Redesigning an antibody against a Mucilaginibacter PH domain-containing protein

The target is a PH domain-containing protein from Mucilaginibacter, possibly just one domain of it: MAITAKRIPLVLKYFGESASEGAYTKIITEDNKHEYEELLHYLQSDEIPLIVCRLNTGDWTLLTTHRVLSMNSEGLRIMNHAELTYCDVDRKWEIANRARSLADFSKIVLRDVNNKTFTLTIEKGYPMGGFLNALSFIQGLFPKEK

The starting design is an antibody Fv, with heavy and light variable domains: VH: QVQLQESGAEVMKPGASVKISCKATGYKFTSYKIEWMKQRPGGGLEYIGEIRPLIGLAYYNEKFKGKATFTADTSSNTAYMQLSSLTSEDSAVYYCARDDLLFDYWGQGTTLTVSS VL: DIELTQSPATLSVTPGDSVSLSCRASQSVDDYLHWYQQKSHEPPRLLIKYAKFLLSGIPSRFSGSGSGTDFTLSINSVETEDFGMYFCGQRFNKPYTFGGGTKLEIK

Modelled complex:
């Protein structure tokens, strides 16, 4: 199941549009998609990239119409939107790493229908909040069976 | 410093609707979600759901879909929960809350009594 | 939904006793379990986050242990201010859920 073309503007609105972009976090457009060709190789033929946070070449998160893809030193992790059952700030990690406020948050924990869990690292500030808002909206779009 | 001030106690008849307010002070209202909980006599706590005030995005516990509706007014830093089609099962204390890293912040609670 | 079962429902003790309160989850919540205290006419107060992290300002006689499905709140040498209700709550998955509570009362 994928986000329909009709709903793409809502995902971008919940992200916060350009107001939630940052140094590393961008909405992907026809004008800038060439900057992300290495990441876009992972996409299926009908899959549309929406929002990217690329902290560096080995540490990035890509939100698409179908999935969240996240690369880090442990490899590629993938969360299909239809399987996403939980997303929020990874408060356990943030406490352990002495974050003081929302502005310091950079970790979003995701869980799937089988309780498999992984954590995204997103550029702190407005990009982090925007990414979480977009994922929270997406989580509510797909019916979940067990 | 951080404070959540709820509206006062309510006595309502079955079938009515009620709107409980939760005014936030001491922090940036749009930066944190507001959660809502129900506590019936005898002590049981239930999570009703939450709202992200900046964008008005709500999550509802399935048990409360159709019963509870969340809104937020960012100009007054106030979150609202409306409970519809009241029954005696809705008689409880209702809390709003905001979680933080080292503390949680709860409103003082709003007692709702639905009497036939 | 993840069910949390607290036991015992009521625990009657004399100040100075040491006690343990149990919380059991219907499925693993890892260590995403929190403990709350509630006194009459007050909102709940968070004591312990993530099974074992004592919040600032909570006396060191409180401690928590466990992971997965079995969790324990311990109070070493109960003081008169400790009487009241104790709840566990999980934030592993939505909807968030709470245990039914344990009432700690004076014998």
């Amino acid at each position: 199941m994928a986000i329909t073309a009709k709903r793409i503007p809502l995902v971008l609105k919940y992200f916060g549009e350009s107001a939630s972009e940052g140094a590393y976090t961008k909405i992907i457009t026809e004008d800038n998609k060439h900057e992300y060709e290495e990441l876009l190789h992972y996409l299926q033929s009908d899959e549309i990239p929406l929002i990217v946070c690329r902290l560096n070449t080995g540490d990035w998160t890509l939100l698409t119409t179908h999935r969240v893809l996240s690369m880090n030193s442990e490899g590629l992790r993938i969360m299909n939107h239809a399987e996403l059952t939980y997303c929020d700030v990874d408060r356990k990690w943030e406490i352990a790493n002495r974050a003081r406020s929302l502005a310091d948050f950079s970790k979003i924990v995701l869980r799937d229908v089988n309780n498999k869990t992984f954590t995204l690292t997103i550029e702190k500030g407005y990009p982090m909040g925007g990414f979480l808002n977009a994922l929270s909206f997406i989580q509510g779009l797909f019916p979940k069976e067990k | 410093q951080v404070q959540l001030q709820e509206s006062g106690a309510e006595v309502m008849k079955p079938g009515a609707s009620v709107k409980i307010s939760c005014k936030a002070t001491g922090y940036k209202f749009t930066s944190y979600k507001i959660e809502w909980m129900k506590q019936r006599p005898g002590g049981g706590l239930e999570y009703i759901g939450e709202i992200r005030p900046l964008i008005g995005l709500a999550y509802y516990n399935e048990k409360f879909k159709g019963k509870a509706t969340f809104t937020a007014d960012t100009s007054s830093n106030t979150a609202y929960m409306q409970l519809s089609s009241l029954t005696s099962e809705d008689s409880a204390v209702y809390y709003c809350a905001r979680d933080d890293l080292l503390f949680d912040y709860w409103g003082q609670g709003t007692t709702l009594t639905v009497s036939s | 939904d993840i069910e949390l079962t607290q036991s015992p429902a009521t625990l009657s003790v004399t100040p100075g006793d040491s006690v343990s309160l149990s919380c059991r989850a219907s499925q693993s919540v890892d260590d995403y379990l929190h403990w709350y205290q509630q006194k009459s006419h007050e909102p709940p107060r968070l004591l312990i986050k993530y099974a074992k992290f004592l919040l600032s300002g909570i006396p060191s006689r409180f401690s928590g242990s466990g992971s997965g499905t079995d969790f324990t709140l311990s109070i070493n040498s109960v003081e008169t201010e400790d009487f009241g209700m104790y709840f566990c709550g999980q934030r592993f998955n939505k909807p968030y859920t709470f245990g039914g509570g344990t009432k700690l009362e004076i014998k």

All structures here are computed, and each effect comes from comparing modelled interfaces, not from measurement. Residues are numbered sequentially along each chain.

The antibody sits across the target helix carrying R91, K92 and I95. Heavy L101 and light Y50 lie against this helix, while heavy D99 and light D31 form salt bridges with target R91 and K92, respectively. Heavy K33 pairs with target D88. On one flank, heavy CDR-H2 meets target Y14 and the helix around S136; on the other, light CDR-L3 reaches target Y86, R111 and N115. Each round modifies the incumbent, the best design so far, which is initially this one.

Round 1. Problem: Light Y50, in CDR-L2, rests against target R91, K92 and I95 and hydrogen-bonds to the K92 backbone. In CDR-L3, light N93 hydrogen-bonds to target N115, and light K94 lies against target Y86. Is the light Y50N/N93T/K94H variant's predicted binding stronger or weaker? Solution: Weaker, so the incumbent stays. The variant cannot be placed reliably on the target. Losing the tyrosine's broad ring may matter, but the replacements cannot be judged separately.

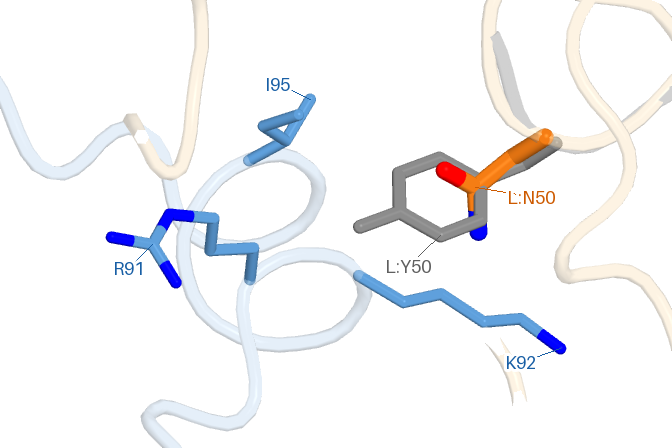
Light Y50N laid onto the earlier pose, with the old side chain gray, the new one orange, and target R91, K92 and I95 blue. Here and below, any dashes link polar atoms that lie close in one sampled model; the text goes by what most predictions agree on, which may be fewer bonds.

Round 2. Problem: Heavy R52, in CDR-H2, lies against target L132 and S136 and hydrogen-bonds to S136. Is the heavy R52S variant expected to hold the target more tightly? Solution: Seemingly not; its predicted grip stays similar, and the incumbent remains. The short serine only grazes target N133. Heavy L57 gains contact with that residue, while light Y50 slips off target R91 and I95. The arginine appears dispensable here, perhaps because the interface readjusts.

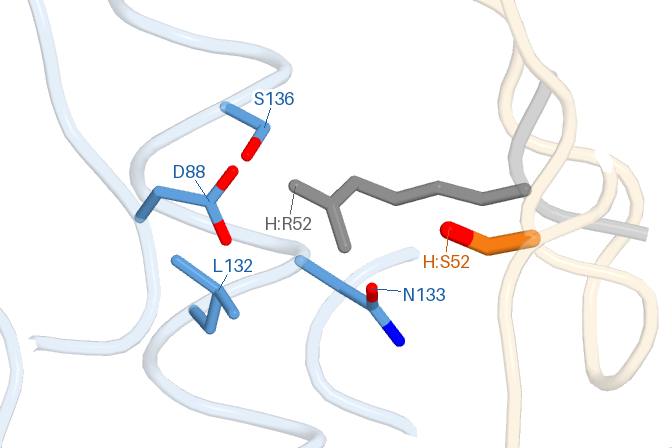
Heavy R52S with target D88, L132, N133 and S136.

Round 3. Problem: Heavy I55, in CDR-H2, touches target Y14 and N133. Light Y50 covers target R91, K92 and I95, and light K94 meets target Y86. Does heavy I55V with light Y50R/K94P strengthen, weaken or preserve binding? Solution: It weakens it, by this prediction, and is dropped. No dependable pose emerges. Arginine could be repelled by the basic helix, and proline could distort CDR-L3, but this round cannot assign blame.

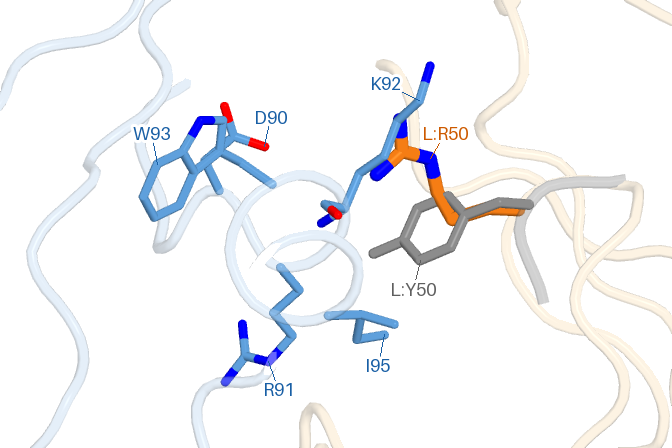
Light Y50R laid onto the earlier pose, with target D90, R91, K92, W93 and I95.

Round 4. Problem: Heavy L102, in CDR-H3, has no consistent contact with the target. Which word suits the heavy L102Y variant's predicted binding, stronger or weaker? Solution: Stronger, by a large margin, and it becomes the incumbent. The tyrosine settles against target I95 and hydrogen-bonds to the backbone of target A99. Its longer reach probably explains the gain, with a ring to cover a nonpolar side chain and a hydroxyl suited to the adjoining loop.

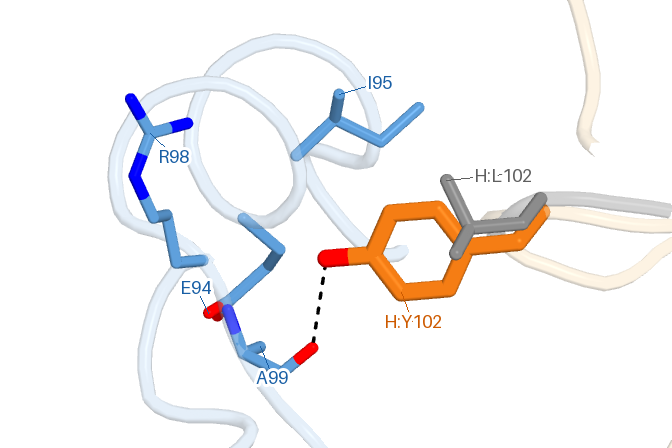
Heavy L102Y with target E94, I95, R98 and A99.

Round 5. Problem: Light Y50 still lies across target R91, K92 and I95. With light Y50R alone, does the modelled antibody hold on more tightly? Solution: Seemingly not; its predicted grip loosens greatly, and the tyrosine stays. The complex has no trustworthy pose. Trading a flat ring for a positive charge beside target R91 and K92 likely sacrifices packing and adds repulsion. This replacement could be enough to explain round 3.

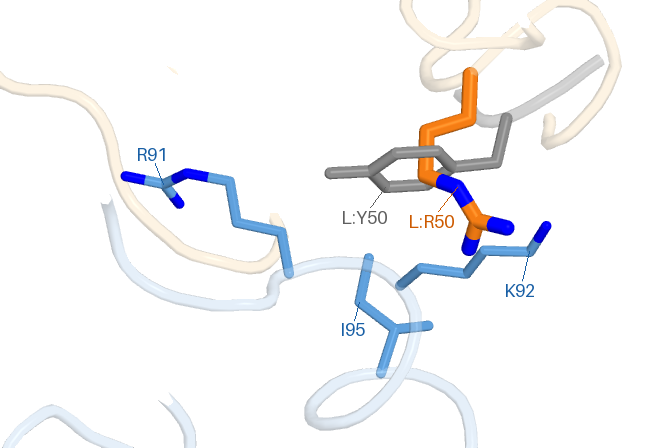
Light Y50R with target R91, K92 and I95.

Round 6. Problem: Heavy I55 contacts target Y14 and N133. What is your estimate for heavy I55V by itself: does it strengthen, weaken or preserve binding? Solution: It strengthens binding, by this prediction, and joins the incumbent. Valine touches the same residues, so the contacts do not explain the gain; the smaller branched side chain may simply fit more easily. A helpful replacement can evidently hide in a losing combination, as in round 3.

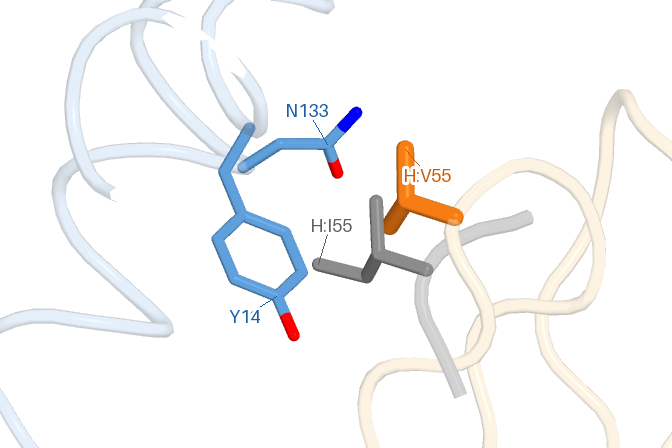
Heavy I55V with target Y14 and N133.

Round 7. Problem: Heavy D99, in CDR-H3, forms a salt bridge with target R91. Is predicted binding stronger or weaker with heavy D99E? Solution: Stronger, and the replacement is carried forward. Glutamate rests against target R91, though the salt bridge no longer appears. Its extra methylene may improve the fit along the arginine while keeping a complementary charge nearby.

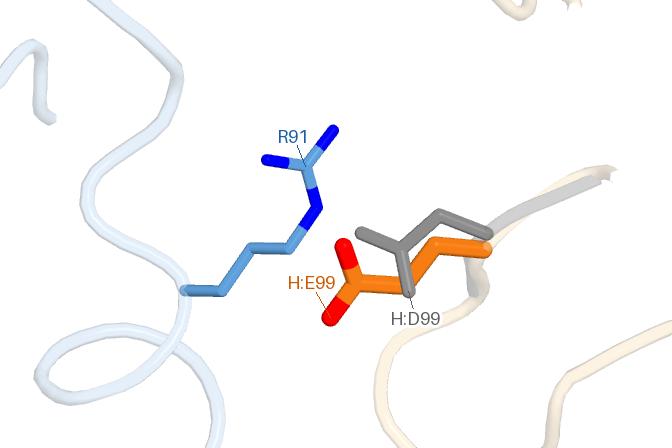
Heavy D99E with target R91.

Round 8. Problem: Light R91, in CDR-L3, only brushes target Y86. Should we expect the light R91Y variant to grip more tightly? Solution: Seemingly not; its predicted hold loosens, so the arginine is kept. Tyrosine likewise just skims target Y86. Heavy E99 gains a salt bridge with target R91, but light Y50 loses its hydrogen bond to the target K92 backbone. The effect may be indirect, with the ring disturbing neighbouring loops.

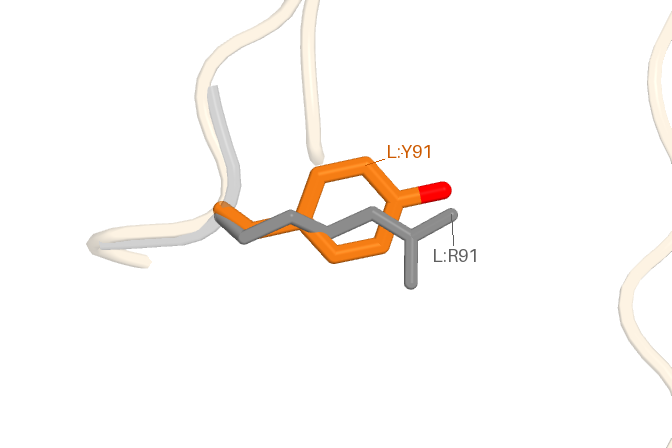
Light R91Y, with no target residue near enough to be drawn.

Round 9. Problem: Light K94 lies against target Y86. Would you estimate that light K94Q strengthens, weakens or preserves binding? Solution: It strengthens it, by this prediction, giving a new incumbent. Glutamine keeps the Y86 contact, and the interface shifts elsewhere. Heavy R52 leaves target L132 and hydrogen-bonds to the target C87 backbone. Heavy L54 meets target Y14 and N133, as heavy V55 leaves N133, and heavy E50 no longer sits near the like charge of target D88. The benefit may come from this reseating rather than from glutamine's own contact.

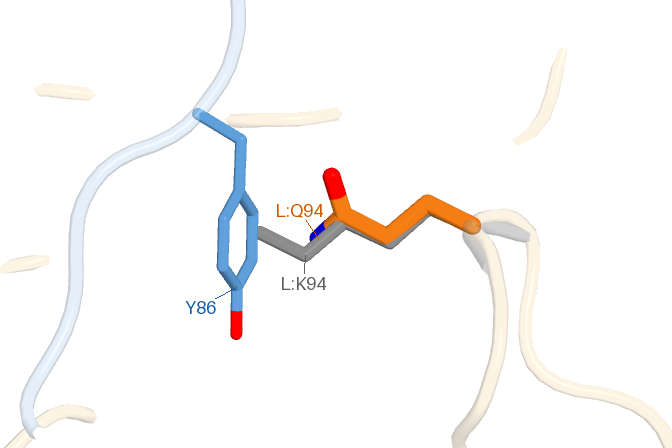
Light K94Q with target Y86, the old binder laid onto the new pose.

Round 10. Problem: Light D31, in CDR-L1, lies against target K92 and forms a salt bridge with it. Light Y50 spans target R91, K92 and I95, while light N93 now only grazes target R111 and N115. Is predicted binding stronger or weaker for light D31N/Y50A/N93S? Solution: Much weaker, and the incumbent stands. No credible pose is found. Removing both a negative charge and a ring probably leaves target K92 poorly supported, though the individual effects are unresolved.

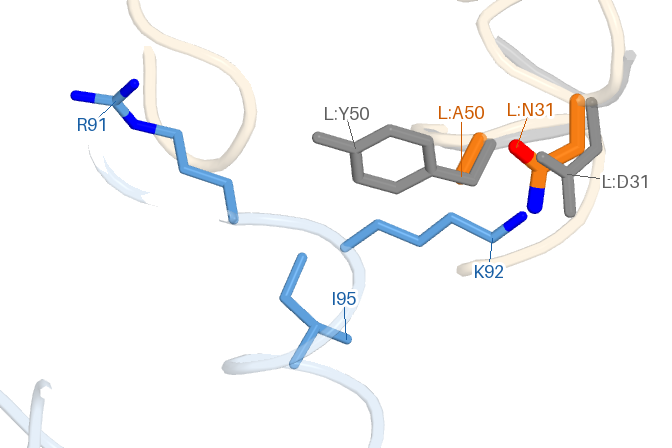
Light Y50A and D31N laid onto the earlier pose, with target R91, K92 and I95.

Round 11. Problem: Light F53, in CDR-L2, leans on target I95. Is the light F53Y variant predicted to hold on more tightly? Solution: Seemingly not; its modelled grip stays similar, and phenylalanine remains. Tyrosine touches target I95 too. The shared ring presumably does the work, since the added hydroxyl finds no partner on the target.

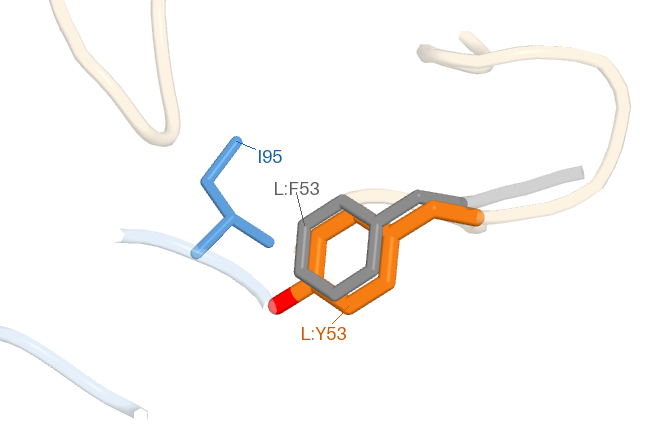
Light F53Y with target I95.

Round 12. Problem: Heavy A58, in CDR-H2, makes no lasting target contact. In CDR-L3, light N93 skims target R111 and N115, and light Y96 now only brushes target Y86. Does heavy A58T with light N93L/Y96W strengthen, weaken or preserve binding? Solution: It strengthens it, by this prediction, and all three enter the incumbent. Leucine lies against target R111 and N115, tryptophan presses on target Y86, and threonine still has no regular contact. Fuller packing along the target's strands is a plausible cause, but no single replacement can be credited.

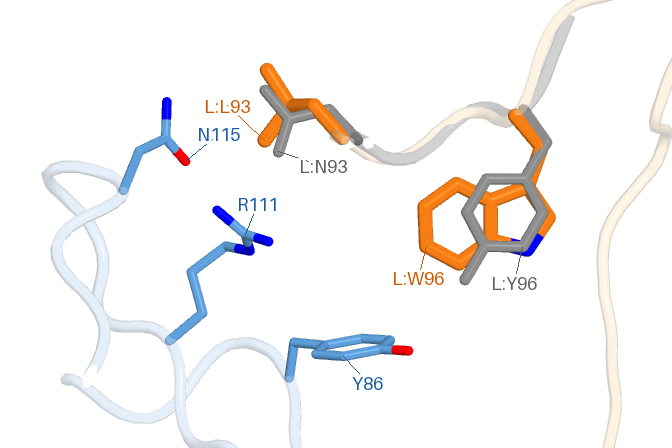
Light N93L and Y96W with target Y86, R111 and N115.

Round 13. Problem: Heavy L101, in CDR-H3, nestles among target R91, E94, I95, A99 and F105. Pick the word for predicted binding with heavy L101F: stronger or weaker? Solution: Weaker, by a wide margin, so leucine stays. Phenylalanine loses target R91 while keeping the other contacts. Both side chains are hydrophobic, so shape is the likely issue: a larger, rigid ring may sit poorly in a hollow that suits branched leucine.

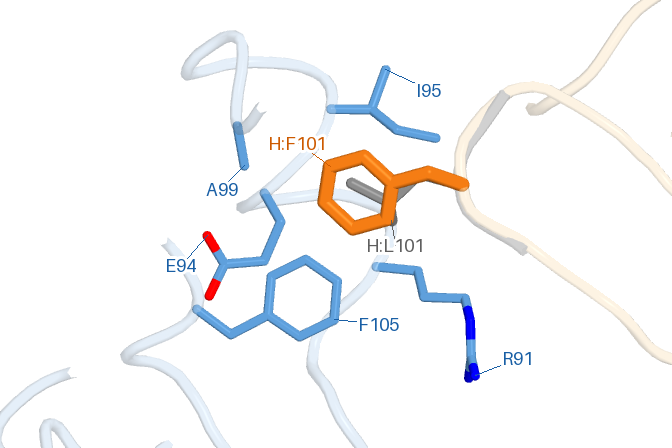
Heavy L101F with target R91, E94, I95, A99 and F105.

Round 14. Problem: Light F92, in CDR-L3, hydrogen-bonds through its backbone to target R111. Does light F92E tighten the modelled hold? Solution: Seemingly not; the predicted grip is much the same, and the incumbent is unchanged. The backbone bond survives, which may explain why so different a side chain is tolerated. Glutamate forms no salt bridge with target R111. Meanwhile, light K49 loses contact with target I95, and light L93 with target N115.

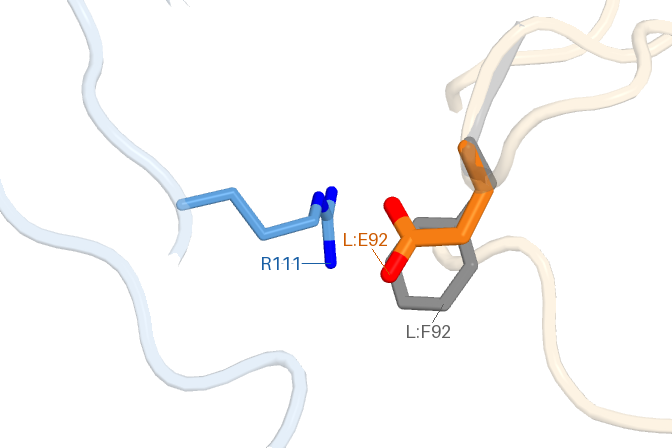
Light F92E with target R111.

Round 15. Problem: Light F53 still rests on target I95. With the replacements from round 12 present, does light F53Y strengthen, weaken or preserve binding? Solution: It preserves it, by this prediction, and is not adopted. Tyrosine again keeps the I95 contact, suggesting that either ring serves here.

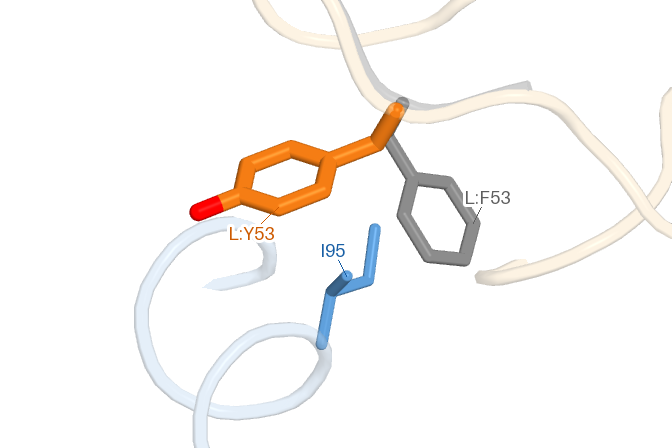
Light F53Y with target I95.

The best design is the incumbent from round 12, carrying heavy I55V/A58T/D99E/L102Y and light N93L/K94Q/Y96W. Its interface is modelled with confidence, and its predicted binding is far stronger than the starting design's.

Its sequence is: VH: QVQLQESGAEVMKPGASVKISCKATGYKFTSYKIEWMKQRPGGGLEYIGEIRPLVGLTYYNEKFKGKATFTADTSSNTAYMQLSSLTSEDSAVYYCAREDLYFDYWGQGTTLTVSS VL: DIELTQSPATLSVTPGDSVSLSCRASQSVDDYLHWYQQKSHEPPRLLIKYAKFLLSGIPSRFSGSGSGTDFTLSINSVETEDFGMYFCGQRFLQPWTFGGGTKLEIK

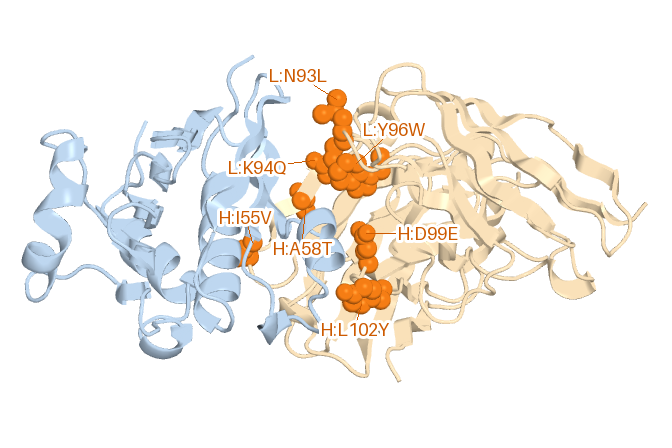
The whole final complex, with the target pale blue, the binder pale orange, and side chains that differ from the start as orange spheres.

The predictions favor a binder that closely covers the target's R91, K92 and I95 helix and the loop at A99. That means leucine at heavy 101, tyrosine at heavy 102 to reach the loop backbone, and tyrosine at light 50. Acidic partners suit the helix's positive charges: glutamate at heavy 99 and, though never tested alone, aspartate at light 31. Either phenylalanine or tyrosine serves at light 53.

On the flanks, they favor compact valine at heavy 55 beside target Y14 and neutral glutamine at light 94 beside target Y86. Leucine at light 93 and tryptophan at light 96 are supported only as a group with threonine at heavy 58. Heavy 52 and light 92 each tolerate a very different side chain.

The predictions argue against phenylalanine at heavy 101, tyrosine at light 91 and arginine at light 50. Every variant lacking light Y50 loses a reliable pose, so that ring is best left in place.